Engineer: How does an antibody cover a surface where charged and nonpolar side chains sit side by side? Burying hydrocarbon is favorable, but stripping water from a charge is costly. That is the problem on our target, a cyclic-phosphate processing Receiver domain-containing protein from Bacillales.

The target sequence is: MEQRNIFLDDVRPSPDDHILVTTAEDCMLLLKENLPVYHLSLDHDLGSKHTNGFEVVLFLLKNKTFPKRITIHSANAPAGKKMYNHLIDAKRAGVLPAHVKVFHRPLPIRFP

The starting antibody Fv is: VH: QVQLVQSGAEVKKPGASVKVSCKAFGYTTNQRQMHWVRQAPGQGLEWVGWIFPLSGRTNYAQKFQGRVTMTRDTSISTAYMELSRLRSDDTAVYYCARPAGQSTQISIWGQGTMVTVSS VL: DIQMTQSPSSVSASVGDRVTIACRASESVGSYLNWYQQRPGKAPQLLIYAASKLQSGVPSRFSGSGSGTDFTLTINSLQPEDFATYYCQQKYRMPLTFGGGTKLEIK

Co-folded model of the target and the binder:
Amino acid sequence: MEQRNIFLDDVRPSPDDHILVTTAEDCMLLLKENLPVYHLSLDHDLGSKHTNGFEVVLFLLKNKTFPKRITIHSANAPAGKKMYNHLIDAKRAGVLPAHVKVFHRPLPIRFP
Amino acid sequence: QVQLVQSGAEVKKPGASVKVSCKAFGYTTNQRQMHWVRQAPGQGLEWVGWIFPLSGRTNYAQKFQGRVTMTRDTSISTAYMELSRLRSDDTAVYYCARPAGQSTQISIWGQGTMVTVSS
Amino acid sequence: DIQMTQSPSSVSASVGDRVTIACRASESVGSYLNWYQQRPGKAPQLLIYAASKLQSGVPSRFSGSGSGTDFTLTINSLQPEDFATYYCQQKYRMPLTFGGGTKLEIK
Repeated sequence: MEQRNIFLDDVRPSPDDHILVTTAEDCMLLLKENLPVYHLSLDHDLGSKHTNGFEVVLFLLKNKTFPKRITIHSANAPAGKKMYNHLIDAKRAGVLPAHVKVFHRPLPIRFP
Repeated sequence: QVQLVQSGAEVKKPGASVKVSCKAFGYTTNQRQMHWVRQAPGQGLEWVGWIFPLSGRTNYAQKFQGRVTMTRDTSISTAYMELSRLRSDDTAVYYCARPAGQSTQISIWGQGTMVTVSS
Repeated sequence: DIQMTQSPSSVSASVGDRVTIACRASESVGSYLNWYQQRPGKAPQLLIYAASKLQSGVPSRFSGSGSGTDFTLTINSLQPEDFATYYCQQKYRMPLTFGGGTKLEIK
């Protein structure tokens, strides 16, 4: 059974082995598919006034859909930290399983 | 192995519309973008846009915004591109293309559909 | 939009020669750069992705290099089947854009 990697960003390129989704809605739709997810990497700002990457965090917790690794790669440091802290708080509360790894790593956009 | 098979050549007059189909055979997924790329005779490649088959979400190059519509029917593994208000400089071979396997790189191409727009 | 410029537009070479083709992006695309080969009357075929990684089934005489704005496709020991047009393509940002192509003619 193949594990999937998902990259949510409306601007930045996905890593080669990550499925690109550009909206929170498409990300959540992909997460509802009955296939395991290894890595989920989330931006916050998606060019929509109504939805952002935080909605995916809420979806994961509400629906108990847990990738093995979750990265918050948003360049919006306050919003990214809020997403990260919400997941860490959920982990401390036992809502997010202890084995799920959570990272706050703004992915480098390569500026050679 | 995955193959993309497109509908046949079309001859249209200026002002008409054309709808090109692209059917996928073999192991495929609705979780990767299907791209459309065109090539005018003797010219280079031009990206038209993509559709994400799972949701039907599209992303069009600005040049085609308002004239192109991409759709899909996942029950028959088929994507469509419709281009309206045709003009002579829309004469081109139109390709559908998508990634293979877990890659996000465009590596599987249809055979192309020649669309000729002439008075 | 990110403009991709290829040079030369055409090149003539003999079997066994080493050929280089340049591609320049109007702004940095990091390593998000692909190379395609298109034989006459055929759809393009992916040769190189991520600037330097060979697609499965591509002969090792093909190599890619570069990052940022300047990229090179190299064909070592040119073969008769390498007669084709070569395109670079950035996948850093939408819209995806291609270079104008380089036609390789075998003497």

Analyst: All structures and outcomes here are computed from models of the interface, not measured. Antibody residues carry a VH or VL label, and numbering runs sequentially along each chain rather than by an antibody scheme.

Engineer: What does VH F52P+S55Q do in CDR-H2?

Analyst: It ranks far below the start. VH F52 originally rests against target V21, and VH S55 hydrogen-bonds to target D26. The variant has no reliable placement, so its contacts are unknown. Proline removes an aromatic ring and restricts the backbone, but either substitution could be responsible.

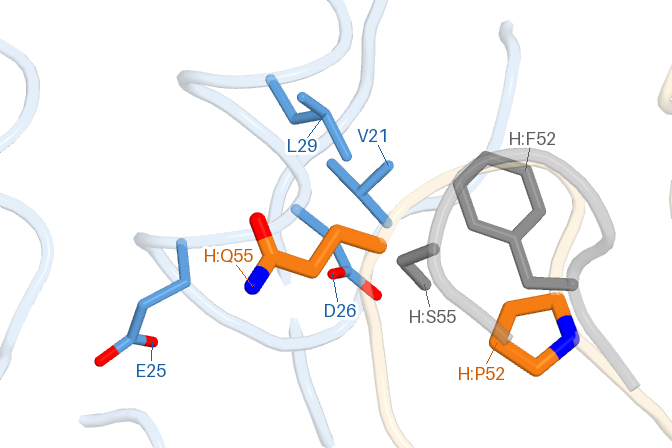
VH F52P+S55Q is overlaid on the earlier pose near target V21 and D26, with old side chains gray, new ones orange and target residues blue. Only one of the repeated predictions is pictured each time, with dashes for its possible hydrogen bonds; some don't hold up in repeat predictions, and the text doesn't count them.

Engineer: And VH R57N, in the same loop?

Analyst: Predicted affinity is lower. VH R57 lies against target T23 and D26, hydrogen-bonding to the former and forming a salt bridge with the latter. Asparagine offers just a hydrogen bond to D26. Lost charge and reach probably outweigh a new contact between VL R93 and target V11.

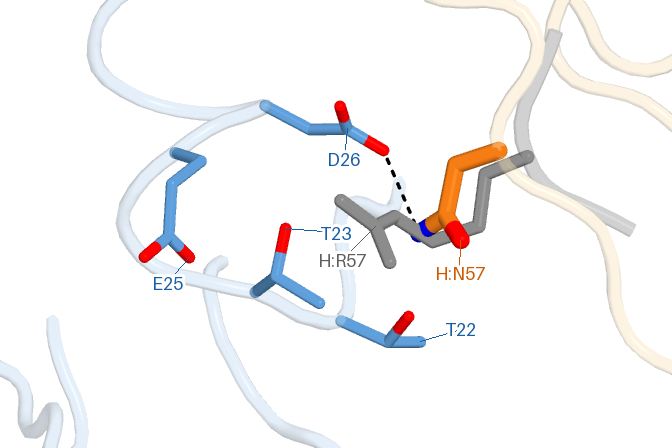
VH R57N is shown with target T22, T23, E25 and D26.

Engineer: How about VH R57G?

Analyst: The calculation strongly disfavors it. Glycine has no side chain to replace the arginine's contacts with target T23 and D26, and it may also loosen the loop. No dependable binding arrangement emerges.

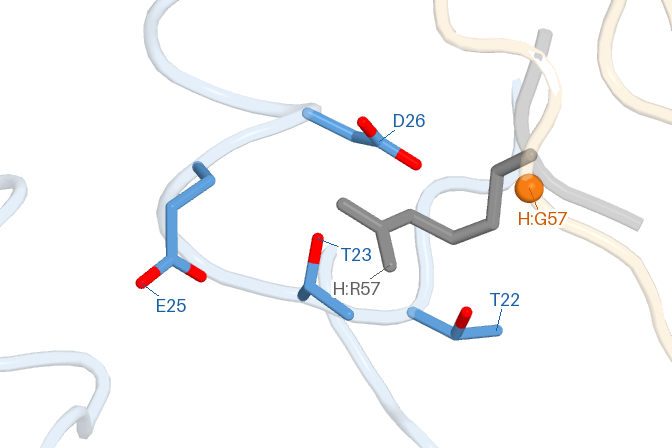
VH R57G appears beside target T23 and D26.

Engineer: What happens with VH R57D?

Analyst: It scores far below the start, and the model cannot place it with confidence. A negative side chain replaces the positive partner of target D26, with target E25 also nearby, so repulsion is a plausible contributor.

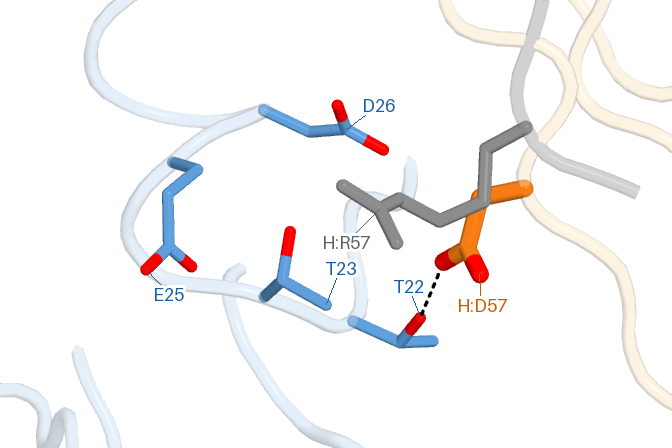
VH R57D is drawn near target T23, E25 and D26.

Engineer: The next step is VH F52Y + VL M94L. How does it fare?

Analyst: It underperforms badly in silico. Beforehand, VH F52 meets target V21, while VL M94 in CDR-L3 only grazes target L20. Afterward, the pose is too uncertain to read. Tyrosine's hydroxyl might fit poorly against a nonpolar patch, but this pair cannot isolate that effect.

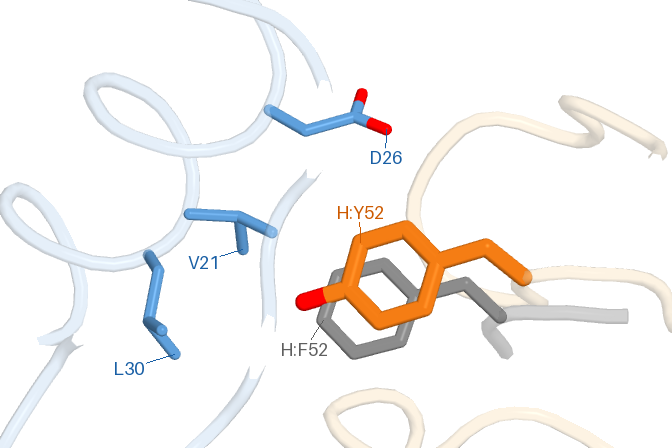
VH F52Y is shown with target V21, D26 and L30.

Engineer: And VH F52V+S55N?

Analyst: That pair ranks much lower. Valine has less surface than phenylalanine to offer target V21, and asparagine would place its polar group differently from the serine bonded to target D26. Both explanations are tentative, since there is no trustworthy complex to inspect.

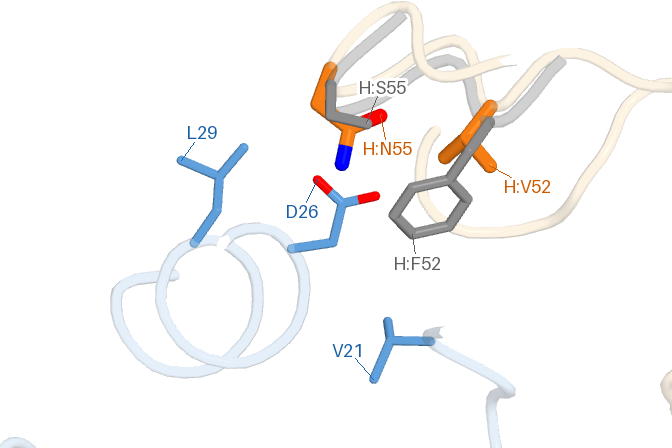
VH F52V+S55N is laid onto the earlier pose beside target V21, D26 and L29.

Engineer: What about VH R32Y in CDR-H1?

Analyst: It ranks about level with the start and is not kept. Both side chains lie against target I19, suggesting that the positive charge is dispensable here. Elsewhere, VH Q31 gains contact with target I19, and VH L54 loses contact with target L29.

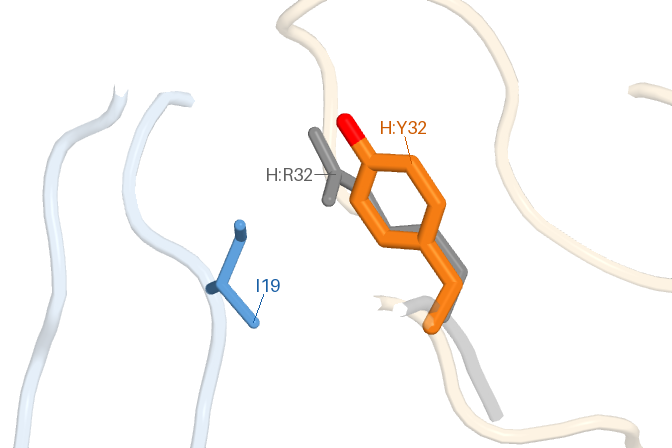
VH R32Y is drawn next to target I19.

Engineer: How does VH W50Y+R57H compare?

Analyst: Its predicted affinity is far lower, with no credible pose. In CDR-H2, VH W50 originally covers target T22, next to the arginine's partners T23 and D26. Tyrosine is smaller than tryptophan, and histidine is shorter than arginine and mostly neutral. The result fits the other VH R57 substitutions, though W50Y may contribute.

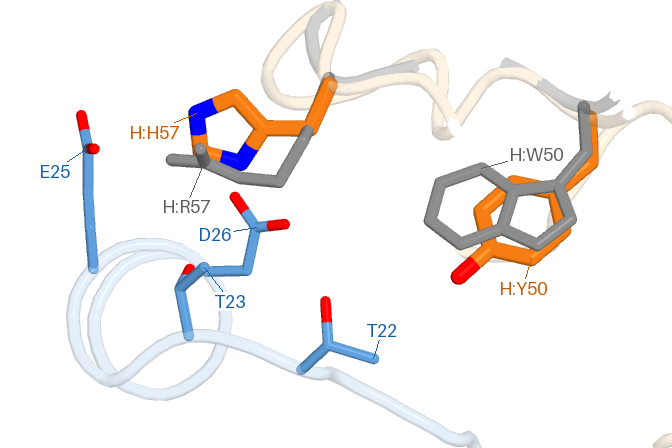
VH W50Y+R57H appears with target T22, T23, E25 and D26.

Engineer: What does VL Y32K do in CDR-L1?

Analyst: It is heavily disfavored by the calculation. The tyrosine sits against target P13, whereas lysine instead forms a salt bridge with target D16. Aromatic rings pair well with proline, and the new ion pair apparently cannot make up for losing that contact.

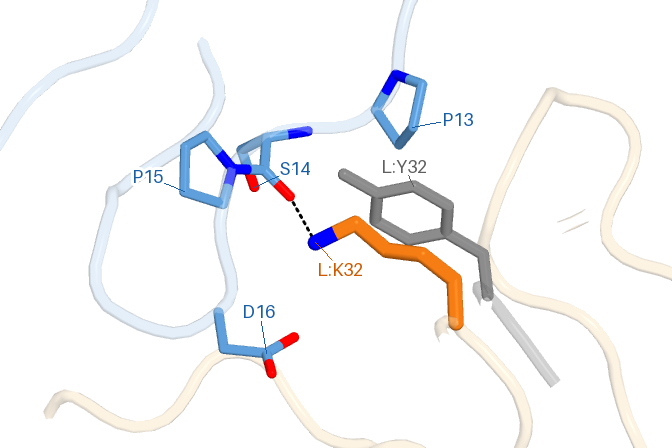
VL Y32K is shown along target P13, S14, P15 and D16.

Engineer: And VL G30N, nearby?

Analyst: It scores below the start. Neither residue holds a steady contact with the target, and VH F52 gains one with target L30, so the contacts do not explain the drop.

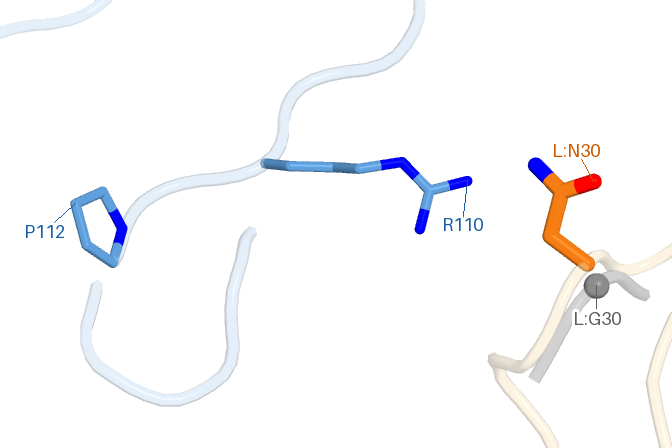
VL G30N is drawn with target R110 and P112.

Engineer: In CDR-H3, what comes of VH Q102L?

Analyst: It ranks far lower, so the start remains the working design. Glutamine lightly brushes target E2, Q3, D16 and D17, while leucine settles against E2. Putting hydrocarbon beside a carboxylate may be costly, although these contacts hardly explain so large a loss.

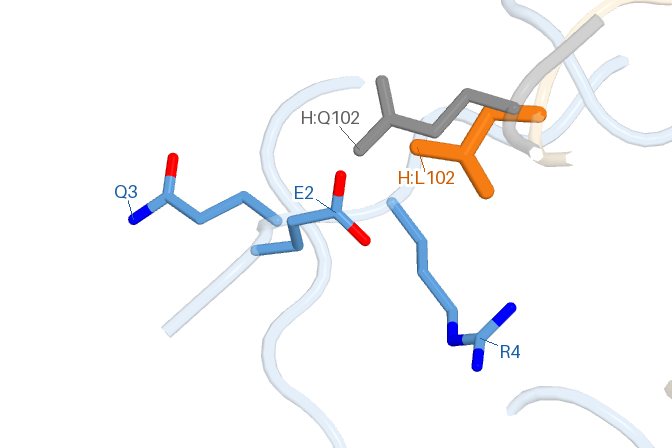
VH Q102L appears near target E2, Q3 and R4.

Engineer: What about VH T104N in that loop?

Analyst: It outperforms the start in silico and becomes the working design. Threonine hydrogen-bonds to the backbone of target D16 and leans on target H18. Asparagine retains the backbone-to-backbone bond with D16, lies against that residue, and hydrogen-bonds to target S14 and the H18 backbone. Its amide, with separate donor and acceptor groups, seems better matched to this polar loop.

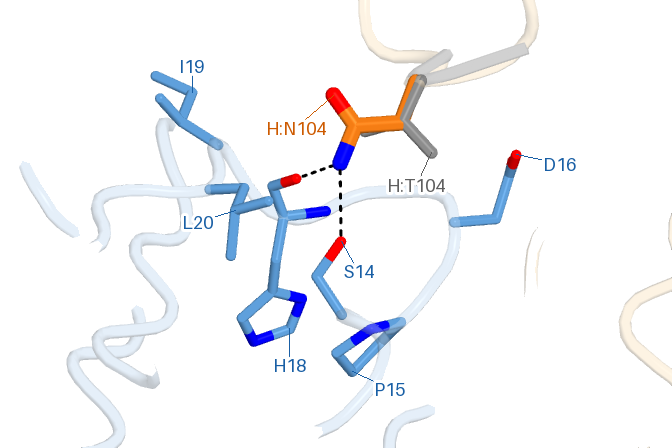
VH T104N is shown with target S14, P15, D16 and H18.

Engineer: From there, how does VH R32V+Q105I do?

Analyst: Predicted affinity is higher, and both substitutions carry forward. VH V32 gives up the arginine's contact with target I19. In CDR-H3, VH I105 still touches target D16 but lacks the glutamine's hydrogen bond, and VH S103 also loses its bond to D16. Meanwhile, VH Q31 gains contact with target E33, and VH Q102 with target R4 and I19. The benefit may come from neighbors settling differently, and neither substitution can take sole credit.

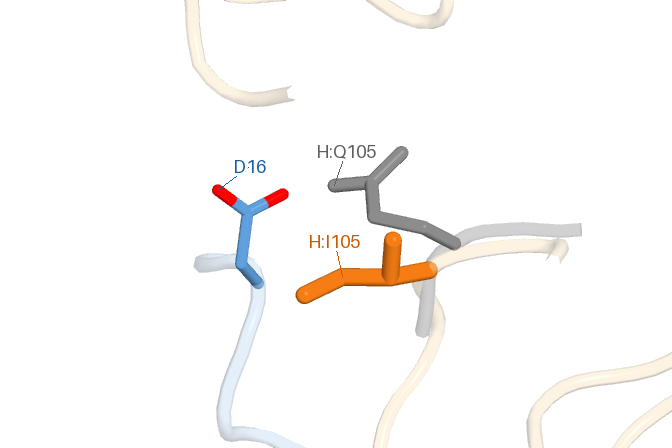
VH Q105I is drawn beside target D16.

Engineer: The next step combines VH Q102I + VL K91Y. What is the outcome?

Analyst: It scores far below the working design. The isoleucine meets target D17, H18 and I19, where glutamine meets R4 and I19. In CDR-L3, VL K91's salt bridge to target D16 gives way to a tyrosine that merely skims target P13. Among other shifts, VH Q31 loses its hydrogen bond to target R4. Removing a countercharge from D16 is a plausible cause, but the two substitutions are not separated.

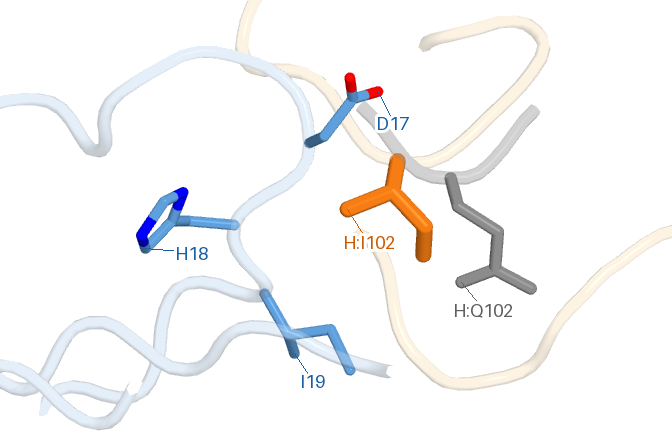
VH Q102I is shown near target D17, H18 and I19, with the old binder overlaid on the new pose.

Engineer: And VH Q102Y?

Analyst: The calculation favors it, and it joins the working design. Tyrosine keeps the glutamine's contacts with target R4 and I19 and extends to target E2 and L35. VH N104 also gains a backbone-to-backbone hydrogen bond with target H18. A broad ring with a polar tip may suit this mixed patch better than an aliphatic side chain, although leucine and isoleucine appear in different sequence contexts.

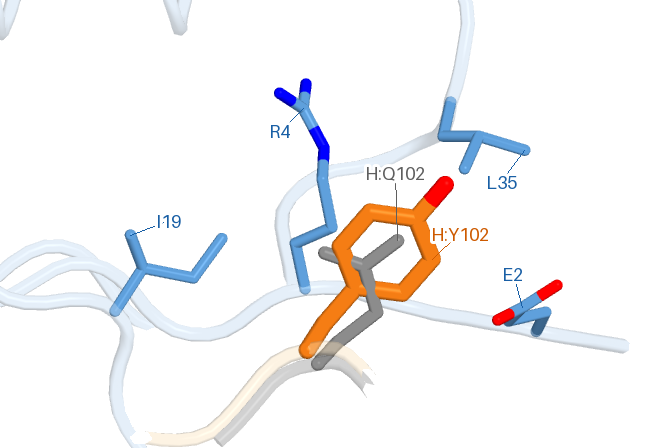
VH Q102Y appears among target E2, R4, I19 and L35.

Engineer: What does VH Q31L do in CDR-H1?

Analyst: It underperforms the working design in silico. Leucine preserves the packing against target L30 and E33 but cannot make the glutamine's hydrogen bond to target R4, which probably matters. VH F52 also loses contact with target L30, and VH N104 loses its backbone-to-backbone bond with target H18.

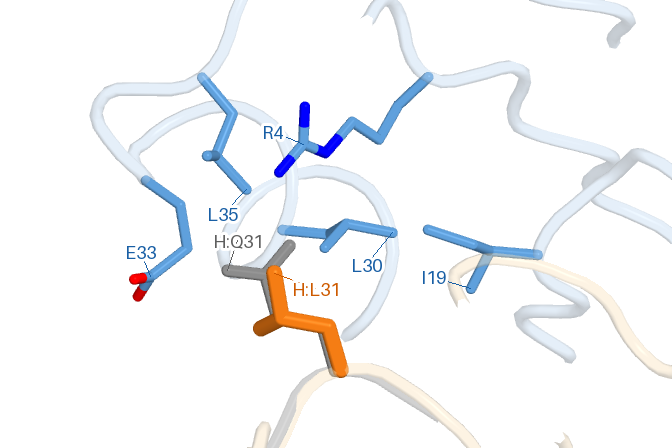
VH Q31L is drawn with target R4, L30 and E33.

Engineer: How about VL K91R?

Analyst: Predicted affinity is essentially unchanged, so lysine stays. Arginine keeps the salt bridge to target D16 and adds a hydrogen bond to the backbone of target S14, while the backbone-to-backbone bond between VH N104 and target H18 disappears. Either positive side chain appears to serve.

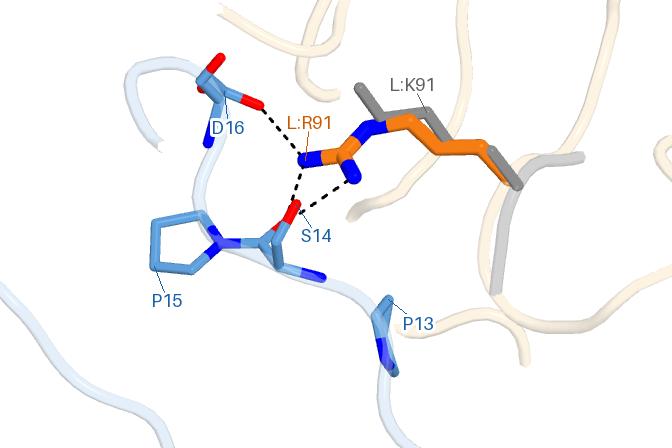
VL K91R is shown near target P13, S14, P15 and D16.

Engineer: And VH Q33K in CDR-H1?

Analyst: It ranks about the same as the working design and is not carried forward. Glutamine and lysine both hydrogen-bond to the backbone of target L20, suggesting that a donor of suitable reach is enough and the added charge brings little.

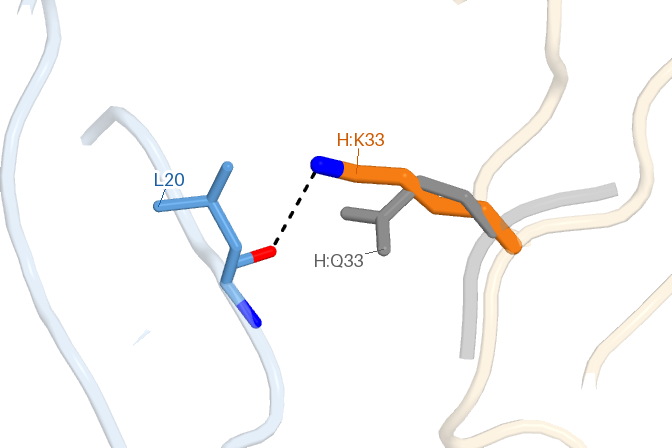
VH Q33K appears beside target L20.

Engineer: Which design ranks highest overall?

Analyst: The one carrying VH R32V+Q102Y+T104N+Q105I, with VL unchanged. Its predicted affinity is far higher than the start's, and its interface is modelled with confidence.

Its sequence is: VH: QVQLVQSGAEVKKPGASVKVSCKAFGYTTNQVQMHWVRQAPGQGLEWVGWIFPLSGRTNYAQKFQGRVTMTRDTSISTAYMELSRLRSDDTAVYYCARPAGYSNIISIWGQGTMVTVSS VL: DIQMTQSPSSVSASVGDRVTIACRASESVGSYLNWYQQRPGKAPQLLIYAASKLQSGVPSRFSGSGSGTDFTLTINSLQPEDFATYYCQQKYRMPLTFGGGTKLEIK

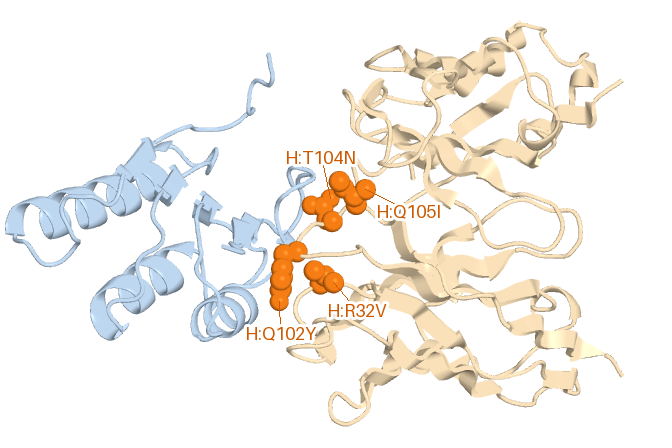
The whole final complex is shown with the target pale blue, the binder pale orange and side chains that differ from the start as orange spheres.

Engineer: What does this target want from a binder?

Analyst: The predictions favor positive partners for target D26 and D16: arginine at VH 57 for the former, supported by a hydrogen bond from VH S55, and lysine or arginine at VL 91 for the latter. They favor asparagine at VH 104 to bond along the target loop from S14 to H18, glutamine at VH 31 for target R4, and a donor at VH 33 for the backbone of target L20. Valine at VH 32 and isoleucine at VH 105 are supported only as a pair.

Around those polar contacts, the favored packing is largely aromatic. VH Y102 spans target E2, R4, I19 and L35, and VL Y32 and Y92 meet target P13. VH F52 and L54 together cover target V21 and the helix around L30.

The calculation disfavors short, neutral or acidic replacements for VH R57, lysine at VL 32, asparagine at VL 30, and leucine at VH 31 or 102. Every pair that alters VH F52 also ranks far lower, so keeping that phenylalanine is the cautious choice.